How does a small helical protein grip a surface where greasy side chains lie among charged ones? That is the problem at this site on a PH domain-containing protein from Euteleosteomorpha: a binder must cover exposed hydrophobic groups without stranding nearby charges away from water.

The target sequence is: MKLNERSVAHYATCDSPPDKTGFLFKKGERNTAYHRRWFVLKGNMLFYFEDRDSREPIGVIVLEGCTVELCDSVEEFAFAIKFDCAKSRVYKLVAESQASMESWVKALSRASFDYMRLVVKELERQLEEIQEAAGGRWRWAAGKAQTIPA

The starting design, a 92-residue minibinder with two helices, is: SRRREEIERRMERVQERIGRLIAHVAELAERARRLLAEARAIIARIGADGEAERRRLEELFAQLREIIAQLRELARQFEARLRELRELQRQQ

The predicted pose of the binder on its target:
């Protein structure tokens, strides 16, 4: 599902509590200067806003198929979110302190793991669902299927 | 100090392993999604005497179970690497 639709903006600002918030410096989309942004982590979605009071996010980084790595760069407290897909997107971020950097790296890595667990559970649910559907079509003689009326 | 530098190098290696685990999970999850889509297509068109389709579907279910088992193992390895990373961070 593509992001940056109205539903994503609504999720970013709704009442559900965020897992982590704070200011980070982010390079612009064309690797320009760093800009200070307000970041909001909700589940596996990392939203960023122009400032704390902004009503709509500038964008969102979906933590799917990514790693969080410390940067060996000139900037102190730098880290990156790297995606291992064919597009190979990289988001470069700078925290305001060592403690902030470590906290964000941990939280973002955990969010990617929590997403991984969700993916496994959803795949299991889907497999069970189709196995039951297939069984219902092929094992009619074996016994009675309990069908819930619509 | 040299001890701090060694901890940092260890953390970098753990983070690299975490990255490879995430990439492997994404690859397997995408493959599983494709197999699920194929299975649904077979179920949607299966006729009364679909023995070949039934056999194919059972093969897909076996492959899906194996992929899911692998994903569970990768999730356990990921959790272990996260605990290792947290411990290394505490040592700094």

All structures and effects described here come from computation, and none from experiment. Each mutant is built on, and compared with, the best design so far, called the working design.

What does R65E do in the binder's second helix?

Computed binding drops sharply. Binder Arg65 only grazes target Leu127 and Gln131, yet the glutamate version cannot be placed reliably. Charge reversal may be responsible, but such light contacts do not explain the loss.

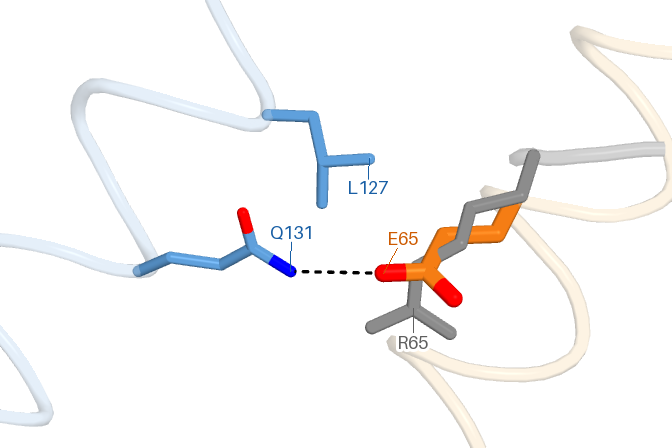
R65E, with the old side chain in gray, the new one in orange, and target Leu127 and Gln131 in blue. Each close-up shows one of several predicted models, with close polar atoms joined by dashes; a bond that most other predictions lack is treated as absent in the text.

How does I22R fare in the first helix?

Predicted affinity is about the same, so the isoleucine stays. It rests on target Gly65, while arginine also reaches Glu64 and Met116. The binder shifts and its Ile68 leaves target Leu123, perhaps cancelling any benefit.

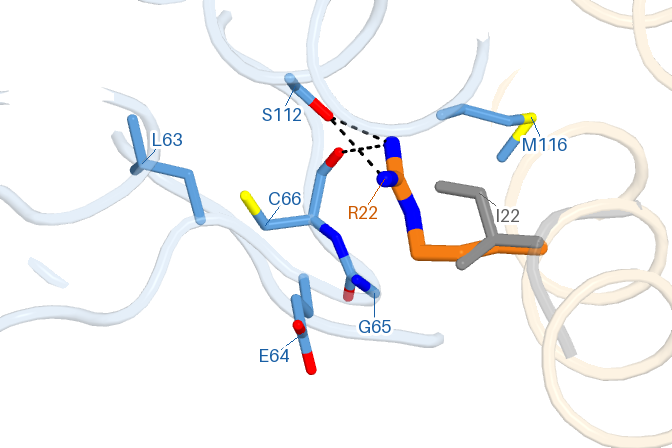
I22R with target Glu64, Gly65 and Met116.

Does shortening a second-helix side chain with L64V matter?

Computed binding holds level, and the change is not kept. Valine still meets target Leu127, which trades binder Ile68 for Leu36 as a partner, so this hydrophobic patch seems able to rearrange.

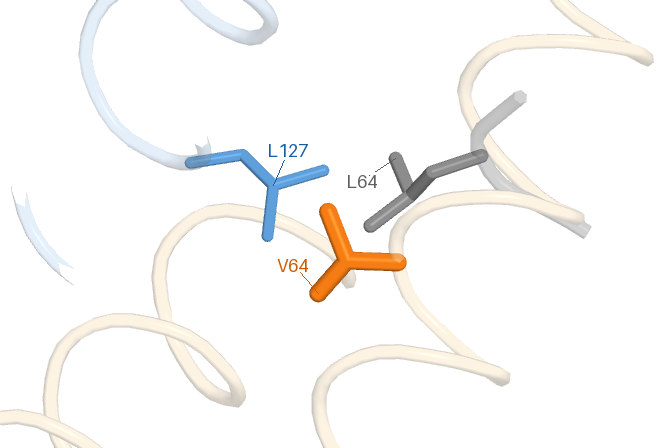
L64V beside target Leu127.

What follows from R4Q/I46M, in the first helix and the connecting loop?

The result is a large predicted gain, and this becomes the working design. Binder position 4 has no lasting contact before or after. Ile46 lies against target Arg137 and Trp138, whereas methionine keeps only Trp138. The binder repositions, bringing its Glu8 onto target His10 and its Glu12 and Gln15 onto Tyr11. That added patch may explain the gain, though neither change can be credited alone.

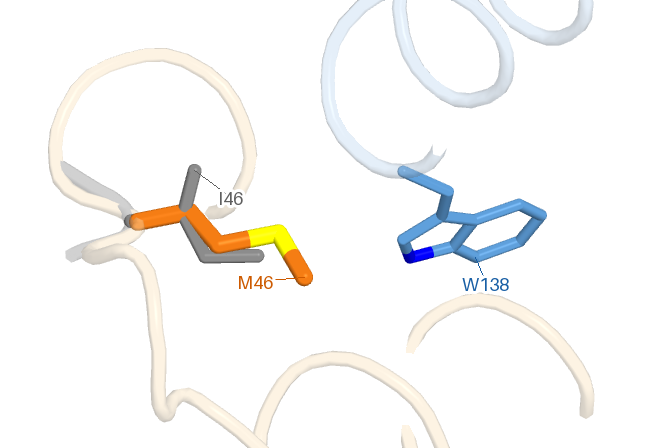
I46M beside target Trp138.

What about V25L, which enlarges a first-helix side chain?

Predicted affinity is lower, so valine stays. Both residues touch target Met116, but with leucine the binder moves and lets go of target His10 and Tyr11, despite gaining hydrophobic contacts elsewhere. The extra bulk may lever the first helix away.

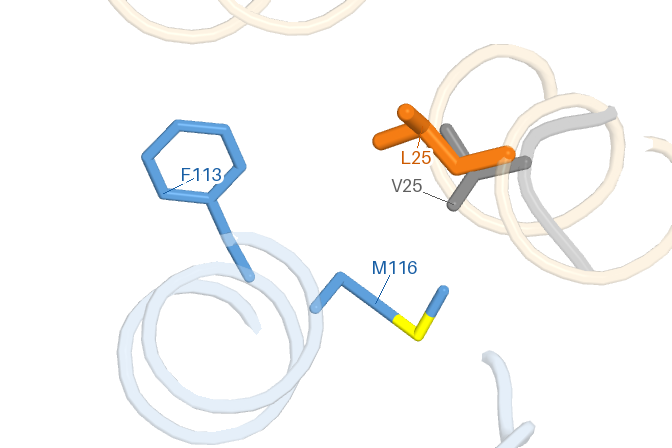
V25L with target Phe113 and Met116.

How does E16R/F78I, one change in each helix, turn out?

It is predicted to destabilize the complex and is dropped. Arginine loses the contact of binder Glu16 with target Ser16. Isoleucine keeps target Phe113 and Met116 but misses Ser112, which the larger ring reaches. Contacts with target His10 and Tyr11 also vanish, and either change could be the cause.

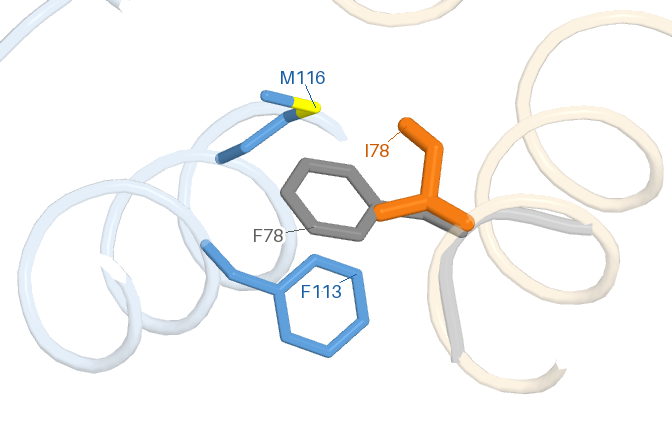
F78I with target Phe113 and Met116.

What happens when I22Y/R54Y puts a tyrosine in each helix?

Computed binding goes far down. Binder position 22 moves from target Gly43, Asn44 and Ala111 to Trp138 and Arg139, while position 54 leaves Trp138 for Thr67. This wholly different placement suggests that at least one ring fits the earlier arrangement poorly.

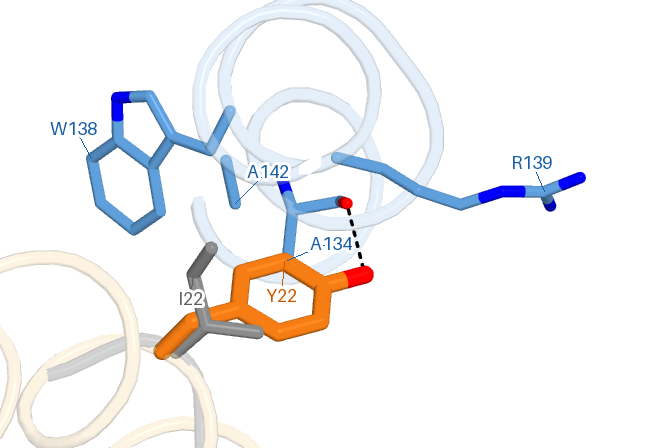
I22Y with target Trp138 and Arg139.

Where does I68V/E79K, within the second helix, lead?

It leads to a large predicted loss, with no dependable model of the complex. In the working design, Ile68 sits against target Leu123, Glu124 and Leu127, and Glu79 against target Phe113. Thinner hydrophobic packing, reversed charge or both could be to blame.

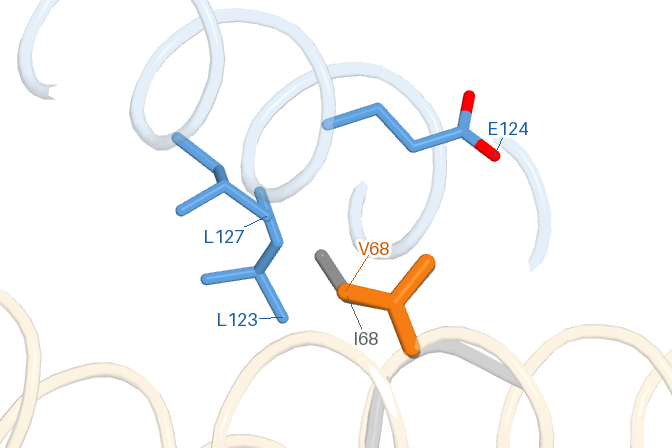
I68V with target Leu123, Glu124 and Leu127.

And E12Y/I18D, within the first helix?

Predicted affinity is much lower. Binder position 12 leaves target Tyr11 and Cys14 for Leu70, and aspartate gives up the contact of Ile18 with target Asn44. Burying a carboxylate is costly, which may help displace the helix, but the tyrosine's share is unknown.

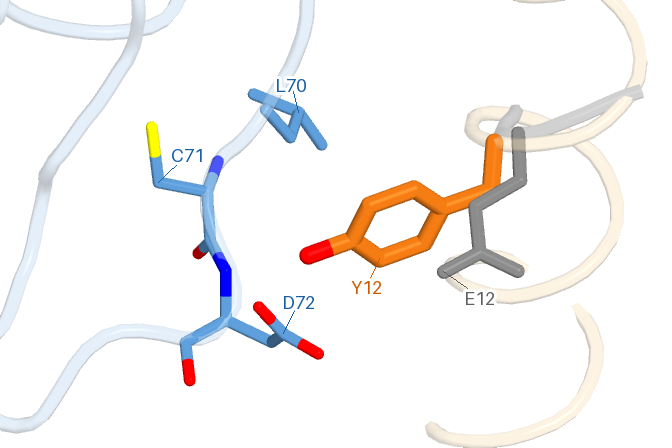
E12Y with target Leu70, Cys71 and Asp72.

What is the effect of R33H, further along the first helix?

Computed binding goes up, and His33 joins the working design. Arginine only brushes target Tyr115, Val119 and Leu123, while histidine settles against Leu123. A compact, mostly neutral ring plausibly suits this hydrophobic stretch better than a long, charged chain.

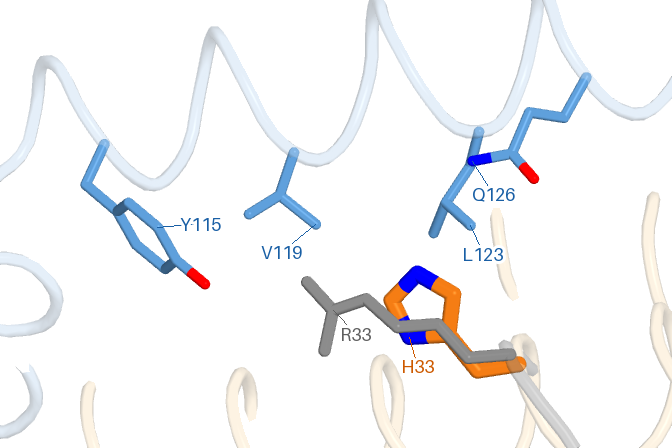
R33H with target Tyr115, Val119, Leu123 and Gln126.

How does the binder respond to I22G/L71K, spanning both helices?

The pair is predicted to destabilize the complex greatly, and no clear binding mode emerges. Glycine removes the side chain that meets target Gly43, Asn44 and Ala111, and tends to loosen helices. Lysine puts a charge where binder Leu71 skims target Val119, Val120 and Leu123. Either could do the damage.

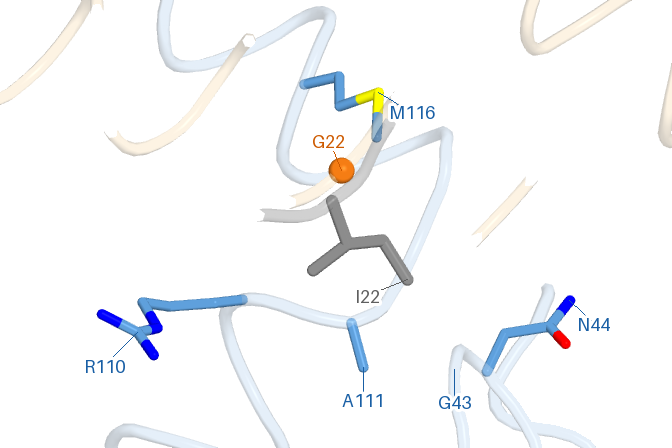
I22G with target Gly43, Asn44 and Ala111.

What does E79Y bring to the second helix?

It brings a large predicted loss. Tyrosine keeps the glutamate's contact with target Phe113 and adds packing and a hydrogen bond at Met116, the latter to its backbone. However, binder Ile18 and Ile22 lose target Asn44, and binder Phe78 loses Ser112. The ring's local contacts seem to come at the expense of the wider fit.

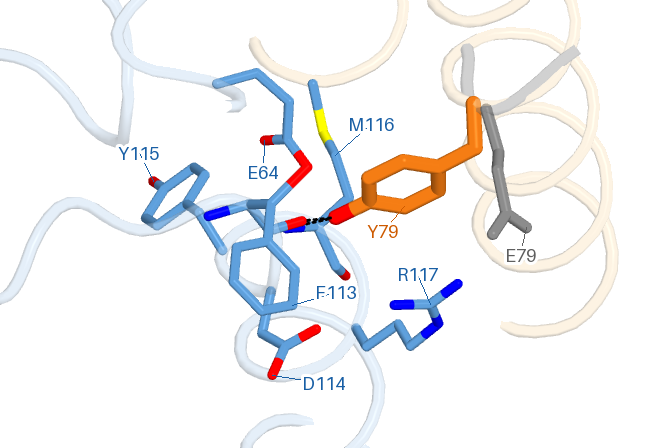
E79Y with target Phe113 and Met116.

Do the two helix changes in I43L/E58D make a difference?

Predicted affinity is essentially unchanged, and neither is kept. Leucine retains target Ala134 and swaps Ile130 for Ala133, while a backbone hydrogen bond to Arg137 disappears. The shorter Asp58 no longer reaches target Trp138. These particular contacts appear dispensable.

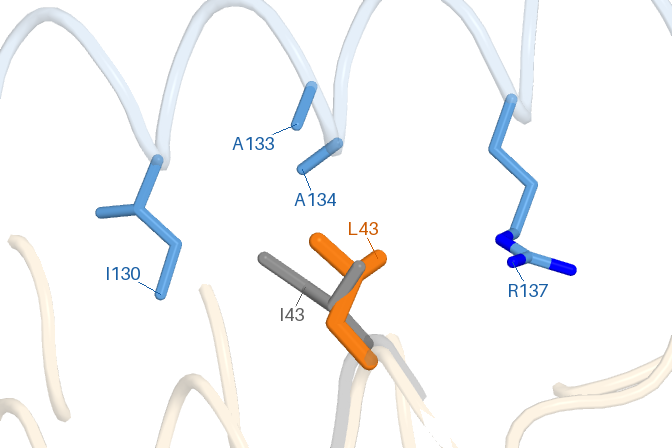
I43L with target Ile130, Ala133, Ala134 and Arg137.

What if F61M replaces a ring in the second helix?

Computed binding stays about level, so Phe61 remains. Methionine covers target Leu127, Ile130 and Gln131 as the ring does, and binder Leu57 picks up the vacated Ala134. A flexible hydrophobic chain apparently suffices here.

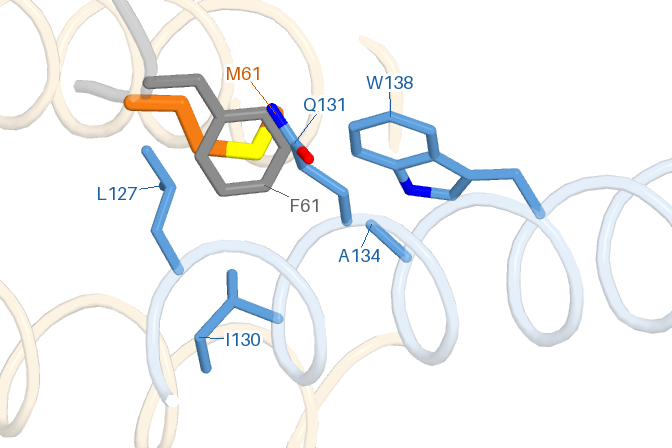
F61M with target Leu127, Ile130, Gln131 and Ala134.

How does H33R/E79R, an arginine in each helix, compare?

Predicted affinity is far lower, and the binder finds no trustworthy placement. The changes remove His33 from target Leu123 and Glu79 from target Phe113. The first undoes an earlier gain, but previous designs dock with Arg33, which casts suspicion on a positive charge at position 79.

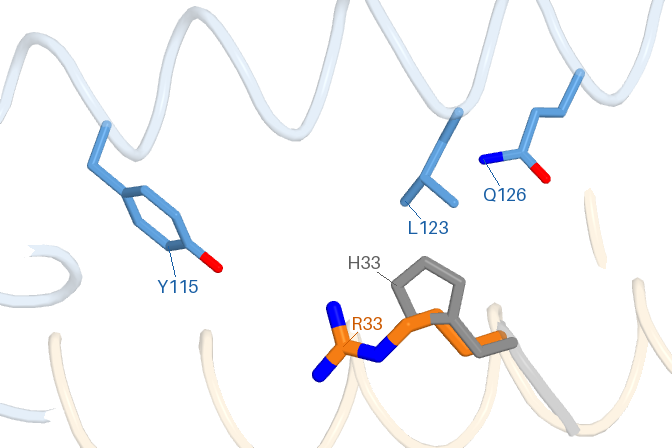
H33R with target Tyr115, Leu123 and Gln126.

What comes of altering a glutamate in each helix with E30D/E58Q?

There is no clear predicted gain or loss, and the working design stands. Binder Asp30 forms a salt bridge with target Arg110 where Glu30 has no regular partner, and Gln58 preserves the contact with target Trp138. The salt bridge may barely repay the cost of shedding water.

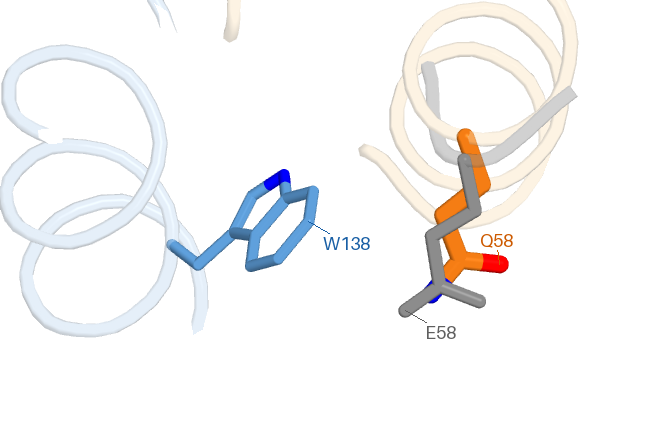
E58Q beside target Trp138.

Does A48G, in the binder's loop, have an effect?

Computed binding hardly moves, and alanine stays. It lightly touches target Trp140 and Ala141, and glycine only Ala141, so the methyl group probably contributes little.

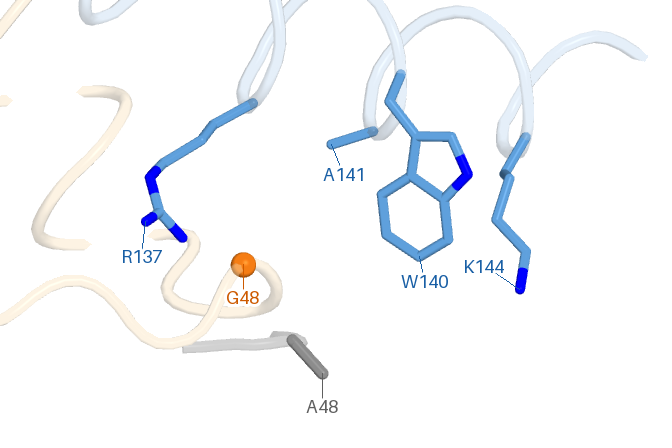
A48G with target Trp140 and Ala141.

How does E16L play out in the first helix?

It is predicted to stabilize the complex and is kept. Binder Glu16 lies against target Ser16, whereas leucine lies against target Tyr11. A hydrophobic side chain on that aromatic ring probably reinforces the patch that binder Glu12 and Gln15 already occupy.

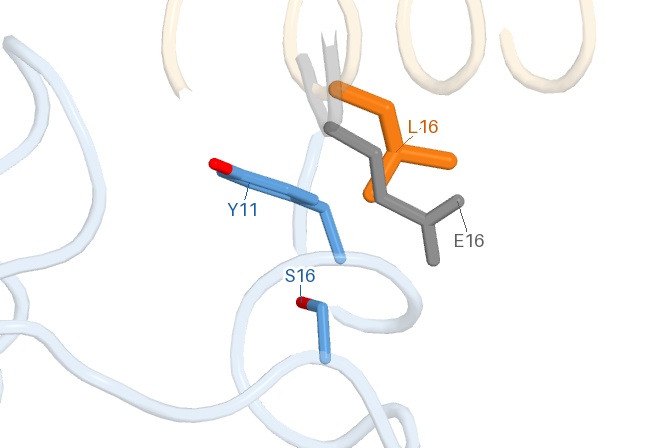
E16L with target Tyr11 and Ser16.

Which design is best overall?

It carries R4Q/E16L/R33H/I46M, and its predicted affinity is far higher than the starting design's. Its sequence is: SRRQEEIERRMERVQLRIGRLIAHVAELAERAHRLLAEARAIIARMGADGEAERRRLEELFAQLREIIAQLRELARQFEARLRELRELQRQQ

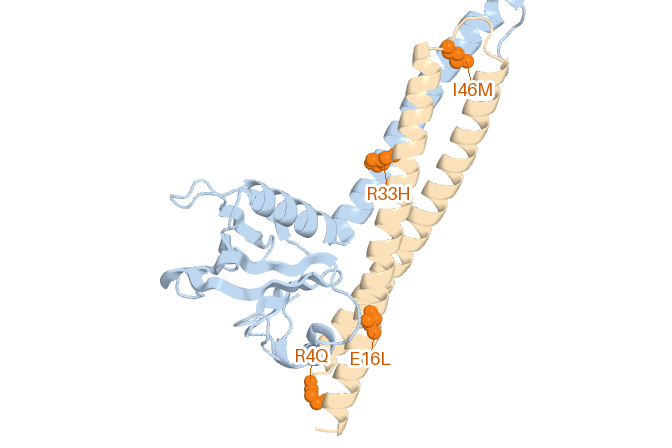
The final complex, with the target in pale blue, the binder in pale orange and side chains that differ from the start as orange spheres.

What does this target want from a binder?

The predictions favor a long hydrophobic seam. Binder Ala32, Leu36, Ala39, Ile43, Phe61, Leu64 and Ile68 follow the target helix from Leu123 to Ala134, while Val25, Phe78 and Leu82 cover target Phe113 and Met116. Alongside, binder Arg40 hydrogen-bonds to target Gln126, and Arg72 pairs with target Glu124.

They also favor a second patch around target His10 and Tyr11, held by polar Glu12 and Gln15 and hydrophobic Leu16. Gln4 and Met46 help as a pair, and histidine is preferred to arginine at 33, although its packing does not persist in the final model. Similar hydrophobic residues are tolerated at 43, 61 and 64.

The predictions argue against leucine at binder position 25, glutamate at 65 and tyrosine at 79. Less certainly, since the evidence comes from paired changes, they disfavor positive charge at 79, charged replacements for Ile18 or Leu71, and glycine or tyrosine at 22. New contacts seem worth little when they pull the first helix off its patch.